Target, a DUF7709 domain-containing protein: MRAEDVLADDTNEATFDGVTVRKGTVGAFLANVRVWSDSTASKDDQLLAEREIIQSLPALKAIGLLDVFEPKDFRLRELIAKAGVPQ

Starting design, a 93-residue minibinder: SMREVEISIIAAVIMEEAAFAVELEKGLDEAKEKIKEYMEEIRKIAGESPELIEFLAEILFIVIRYIKPKSKETKEFLEKLKELVEEIFGVSS

Predicted structure:
């Protein structure tokens, strides 16, 4: 599910610290983490989910999510650290 | 546990809803009602566990305090959210 699937265009976007964020970004991130960490998902699906997680990190940082919540999964913490987004 | 995961997901959604309402300075009443429903859902998940109730209230206070108000109206909105946590979870900040 993508953020834009549930839209009114300008009321579902805001700029946080110079980053435009669409509402629904948190839900999409969580769905991608679920696929990325699911050993029964195809490798292609896991790689796509990984890319989408990485792409969403600036938005998650901008809204403050990564400052308030720390992922418990060691692999996910490593992925975020490698992407260069401070927690 | 699986319940702790569900709670964290809903708390993160609450953070997003509140942050957008404050940043846009729009739909504060609507956001408050949505967030109240989410808080009530989390409260049901906590059941009668005093430890879990206090843990959830603490997470929600942290979320609300993180969000910086932009105006008197958004400051009042955030204060109302804190009051909702106190009321729904039976705690004080």

The site has a hydrophobic patch (target Val26, Leu30, Leu65, Val68 and Phe69), a strand surface around target Ala14 and Phe16, and a loop carrying target Lys23 and Gly24. Binder helix 1 makes most of the contacts, while helix 3 meets the target between Gly64 and Phe69.

All complexes here are computer models, so every binding outcome is a prediction rather than a measurement. Each mutant carries substitutions in the template, the best binder so far, which at first is the starting design.

## Mutant 1: positions 12 and 20

Valine in place of Ala12, with tyrosine in place of Phe20, is predicted to impair binding. In the template, Ala12 rests on target Phe69, and Phe20 lies against target Glu13, Ala14, Phe16 and Val21 through Lys23. Added bulk could crowd either spot, but the mutant has no reliable modelled position, and the two effects cannot be separated.

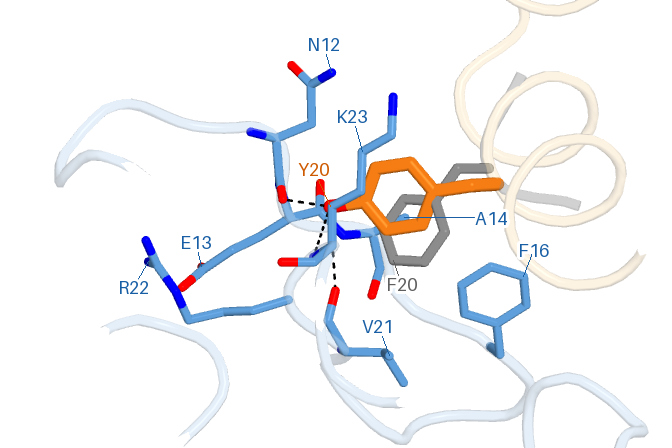
Tyrosine (orange) in place of binder Phe20 (gray), with target residues including Ala14, Phe16, Val21 and Lys23 in blue. Dashes in these pictures mark polar contacts in a single prediction; the text counts only contacts that most of the models share.

## Mutant 2: positions 16 and 20

With asparagine in place of Glu16 and aspartate in place of Phe20, the binder comes out behind in the prediction. The template's Glu16 hydrogen-bonds to the backbone of target Gly24, Thr25 and Val26. Asparagine is shorter and neutral, and aspartate lacks the ring's packing surface. Either could matter, though the mutant's placement is uncertain.

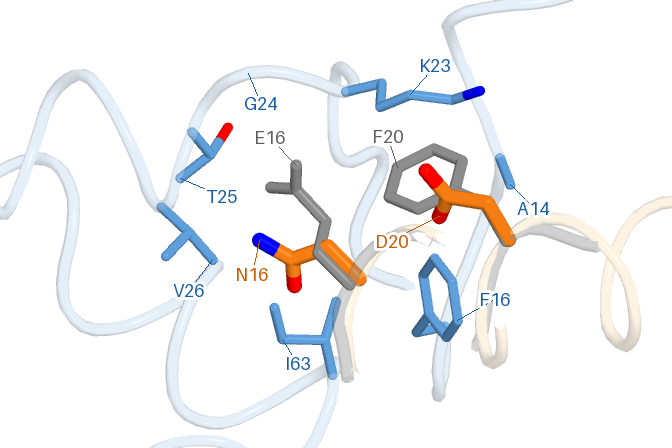
Asparagine in place of Glu16 and aspartate in place of Phe20, overlaid on the template's pose near target Phe16 and Lys23 through Val26.

## Mutant 3: position 11

Tryptophan in place of Ala11 impairs predicted binding. The binder's alanine sits against target Phe69, where a large indole may not fit. No dependable model of the mutant complex confirms this.

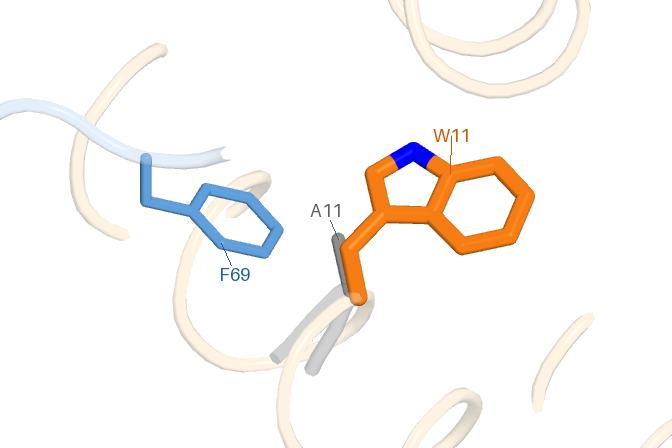
Tryptophan in place of Ala11, overlaid on the template's pose beside target Phe69.

## Mutant 4: position 23

Alanine in place of Glu23 comes out behind in the prediction. The binder's glutamate lies along target Ala14 and Phe16, and a methyl group would probably cover less of that surface. The new contacts remain unresolved.

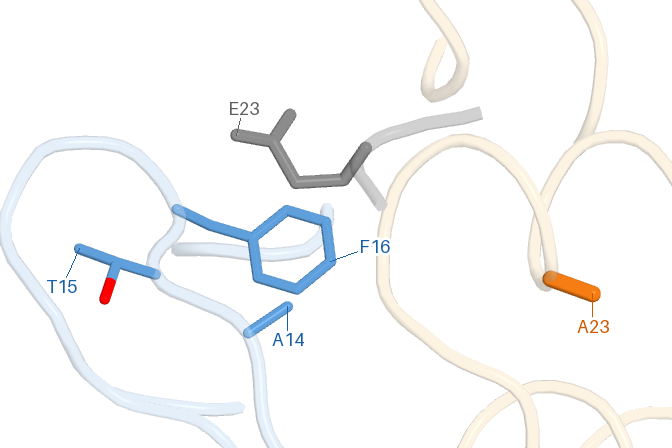
Alanine in place of Glu23, overlaid on the template's pose near target Ala14, Thr15 and Phe16.

## Mutant 5: positions 8 and 20

Leucine in place of Ser8 and lysine in place of Phe20 are together predicted to impair binding. Binder Ser8 only grazes target Phe69, whereas Phe20 is broadly engaged. Losing the ring is a plausible cause, but it is not tested alone, and the mutant cannot be placed with confidence.

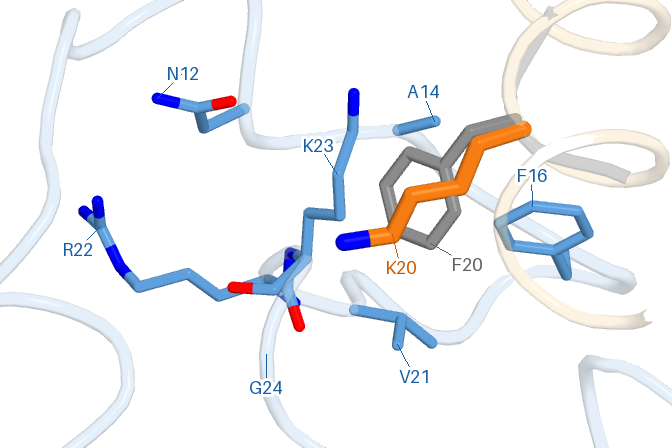
Lysine in place of Phe20, overlaid on the template's pose near target Ala14, Phe16, Val21 and Lys23.

## Mutant 6: position 16

The prediction puts aspartate in place of Glu16 behind the template. The charge is the same, but the side chain is one carbon shorter. Although the new geometry is uncertain, this suggests that the carboxylate needs glutamate's reach to meet the backbone of target Gly24 through Val26.

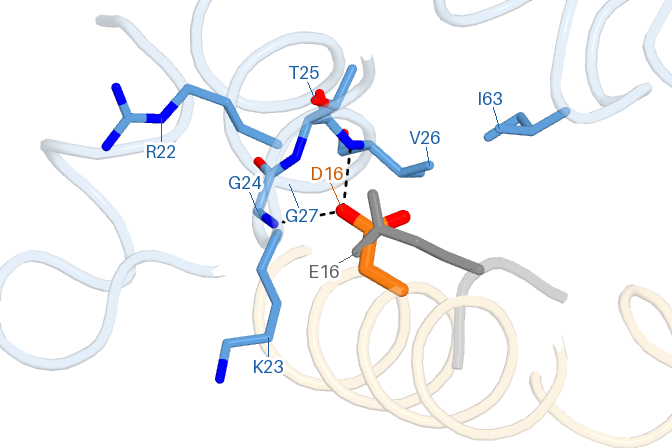
Aspartate in place of Glu16, with target Lys23, Gly24, Thr25 and Val26.

## Mutant 7: position 62

Lysine in place of Ile62 is predicted to improve binding greatly. On binder helix 3, the isoleucine hardly reaches target Val68. Lysine lies against that residue and hydrogen-bonds to its backbone, so its long, flexible chain appears to supply both nonpolar contact and an amine within reach of a carbonyl. This mutant becomes the template.

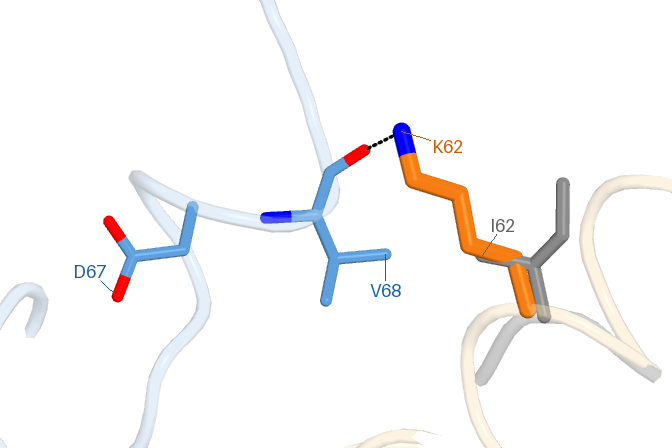
Lysine in place of Ile62, with target Asp67 and Val68.

## Mutant 8: position 23

Leucine in place of Glu23 falls far behind the new template in the prediction. Both side chains touch target Ala14 and Phe16, so the contacts do not explain the loss.

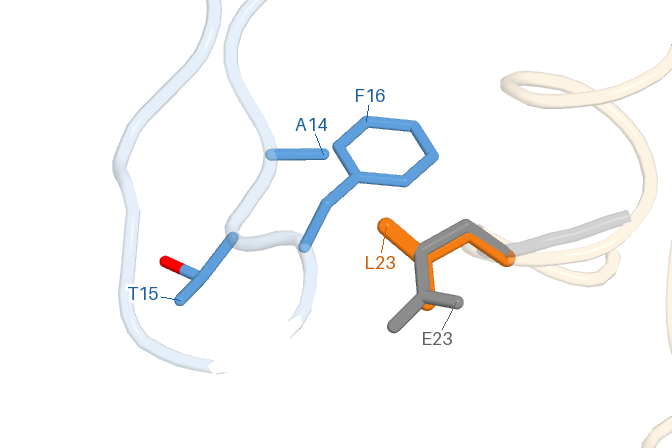
Leucine in place of Glu23, with target Ala14, Thr15 and Phe16.

## Mutant 9: position 66

With lysine in place of Tyr66, predicted binding is severely impaired. The tyrosine, on binder helix 3, covers target Gly64, Asp67 and Val68 and hydrogen-bonds to Asp67. Lysine keeps these neighbours and forms a salt bridge with Asp67. Elsewhere, binder Glu23 gains contact with target Thr15, while binder Met15 loses target Phe69. The charge pair apparently cannot replace the ring's packing.

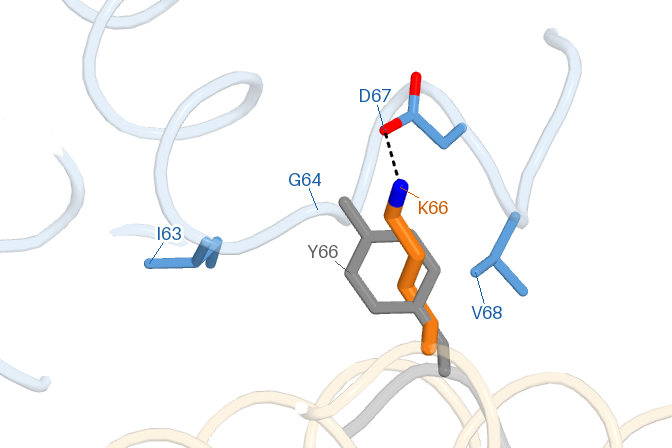
Lysine in place of Tyr66, with target Gly64, Asp67 and Val68.

## Mutant 10: positions 15 and 59

Glutamate in place of Met15, with leucine in place of Ile59, comes out far behind in the prediction. The methionine nestles among target Gly64, Leu65, Val68 and Phe69, a patch that glutamate only skims. Binder position 59 touches target Phe69 either way, and binder Glu23 picks up target Thr15. A charge facing the hydrophobic patch seems the likelier cause, though neither substitution is isolated.

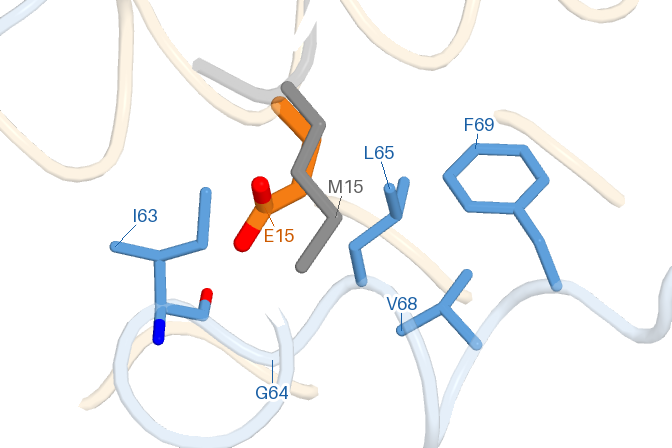
Glutamate in place of Met15, with target Gly64, Leu65, Val68 and Phe69.

## Mutant 11: position 16

Arginine in place of Glu16 is predicted to impair binding sharply. The glutamate meets target Gly24 through Val26 at the start of a helix, where exposed backbone amides generally favor an acceptor. Arginine is a bulky, positive donor and is probably mismatched there, although no trustworthy arrangement emerges for this mutant.

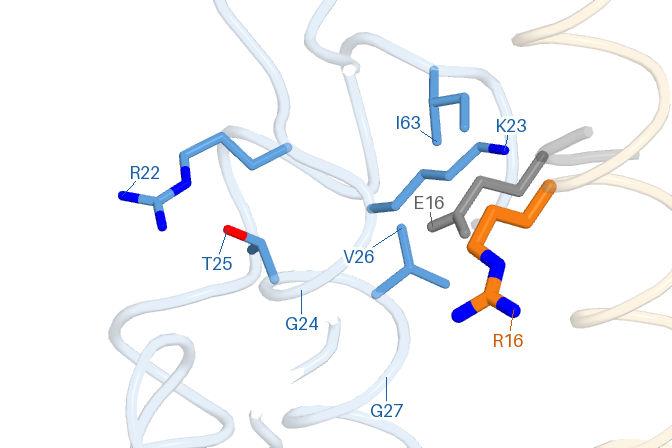
Arginine in place of Glu16, with target Lys23, Gly24, Thr25 and Val26.

## Mutant 12: position 66

The prediction leaves arginine in place of Tyr66 far behind. Arginine forms a salt bridge with target Asp67 and touches target Val68, but gives up target Gly64. As with lysine, binder Met15 loses target Phe69, which suggests that tyrosine helps seat the neighbouring hydrophobic contacts.

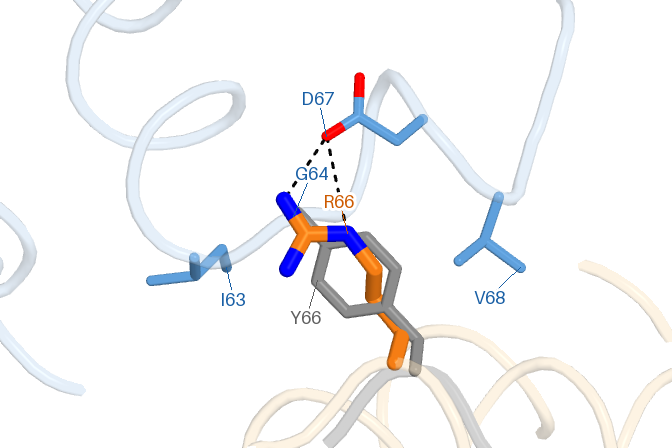
Arginine in place of Tyr66, with target Gly64, Asp67 and Val68.

## Mutant 13: positions 13 and 79

Leucine in place of Val13, with lysine in place of Glu79, comes out ahead in the prediction. The valine brushes target Val26, and leucine extends that light contact to target Gly27 and Leu30. Position 79, on binder helix 4, has no lasting target contact in either form. Binder Lys34 also no longer sits close to the like charge of target Lys23. Longer reach or reduced repulsion may help, but neither substitution can be credited alone. Both enter the template.

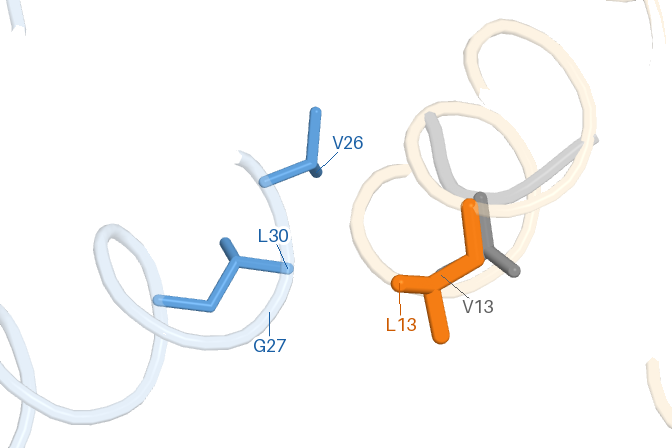
Leucine in place of Val13, with target Val26, Gly27 and Leu30.

## Mutant 14: position 9

Asparagine in place of Ile9 is predicted to improve binding. Both residues contact target Leu30, but binder Leu13, one helical turn away, now settles against target Val26. The smaller asparagine may give its neighbour room to pack. It is carried forward in the template.

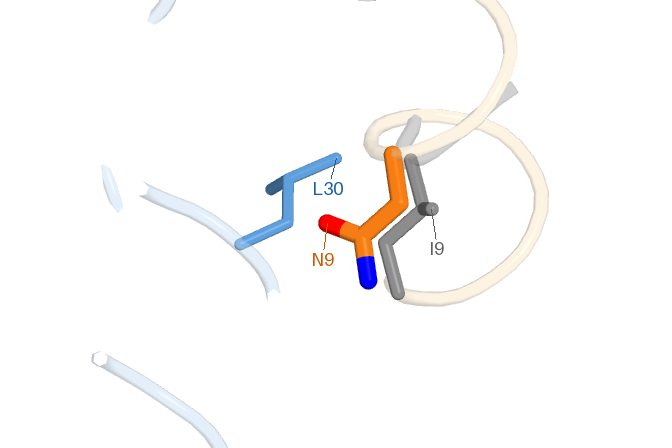
Asparagine in place of Ile9, with target Leu30.

## Mutant 15: position 12

On its own, valine in place of Ala12 comes out behind in the prediction. Alanine touches target Leu65 and Phe69, and valine adds target Val26 and Leu30. Farther along the helix, however, binder Leu24 loses target Thr11. The branched side chain may wedge the helix out of position despite touching more residues.

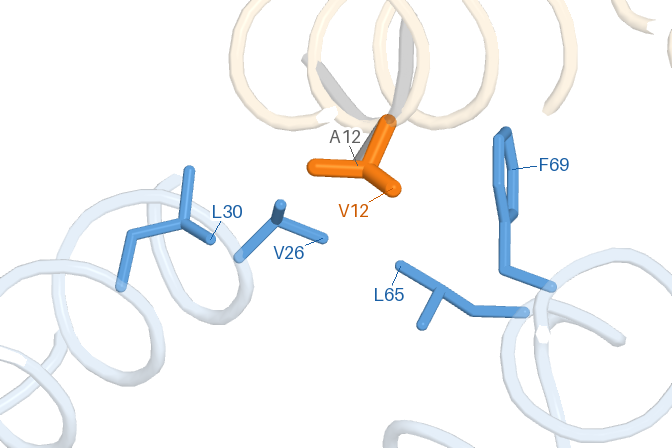
Valine in place of Ala12, with target Val26, Leu30, Leu65 and Phe69.

## Mutant 16: positions 9 and 23

Isoleucine in place of Asn9 and valine in place of Glu23 together impair predicted binding. Binder position 9 still meets target Leu30, but binder Leu13 loses that contact. Valine keeps target Phe16 and drops target Ala14. Because this mutant also reverses the favorable substitution of mutant 14, valine's share of the loss is unclear.

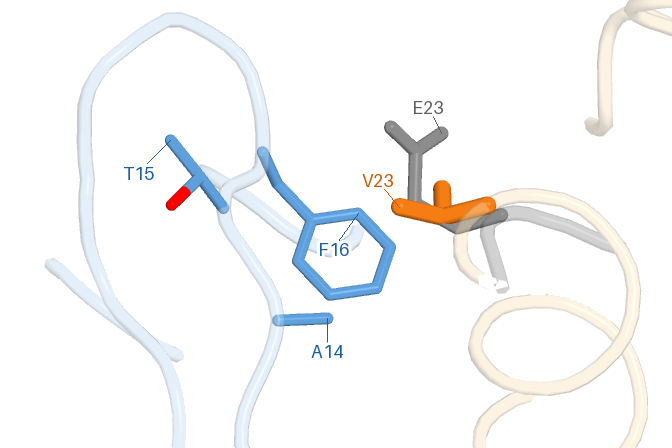
Valine in place of Glu23, with target Ala14, Thr15 and Phe16.

## Mutant 17: position 4

Proline in place of Glu4 is predicted to impair binding greatly. The glutamate forms a salt bridge with target Lys72 in the starting design but only grazes it in the template, and proline makes no consistent contact. So light a contact hardly explains the result. Proline may instead disturb the beginning of binder helix 1.

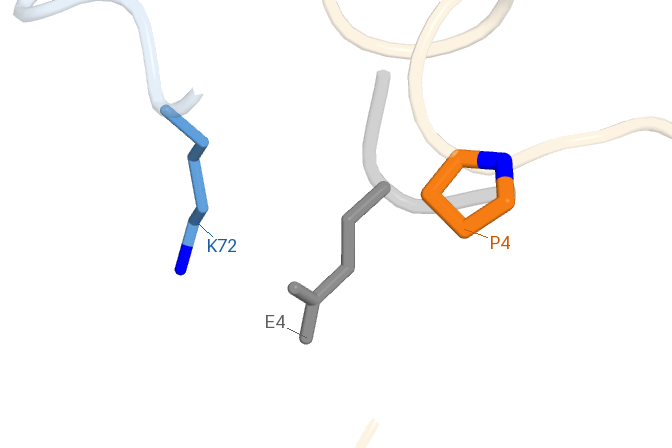
Proline in place of Glu4, with target Lys72.

## The final template

The best design overall is mutant 14: SMREVEISNIAALIMEEAAFAVELEKGLDEAKEKIKEYMEEIRKIAGESPELIEFLAEILFKVIRYIKPKSKETKEFLKKLKELVEEIFGVSS

It carries asparagine in place of Ile9, leucine in place of Val13, lysine in place of Ile62 and lysine in place of Glu79. It comes out far ahead of the starting design in the prediction, with a confidently modelled interface.

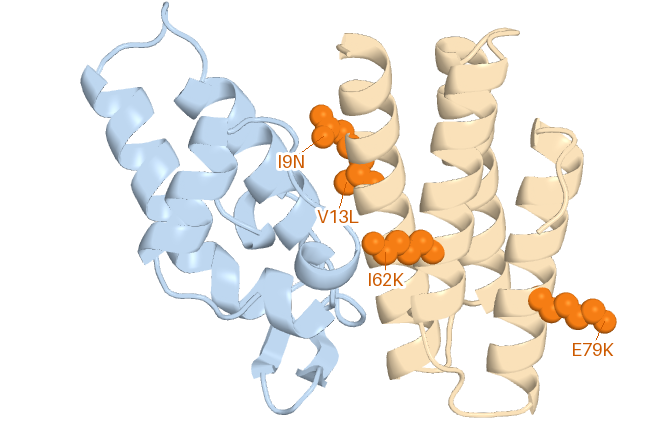
The final complex, with the target pale blue, the binder pale orange and the side chains that differ from the start as orange spheres.

## What this target wants

On binder helix 1, the predictions favor glutamate at 16, whose length and charge suit the backbone of target Gly24 through Val26, and small alanines at 11 and 12 against target Phe69. Binder Met15 on the hydrophobic patch and Phe20 on the strand surface also appear important, though both are varied only alongside other substitutions. Near target Val26 and Leu30, the favored binder pair is Asn9 with Leu13. On helix 3, the predictions favor a lysine at 62 that reaches the backbone of target Val68, and a tyrosine at 66 that combines ring packing with a hydrogen bond to target Asp67.

In the binder, the predictions argue against added bulk at 11 or 12, a shorter or positive side chain at 16, alanine or leucine at 23, proline at 4, and trading the ring at 66 for a salt bridge.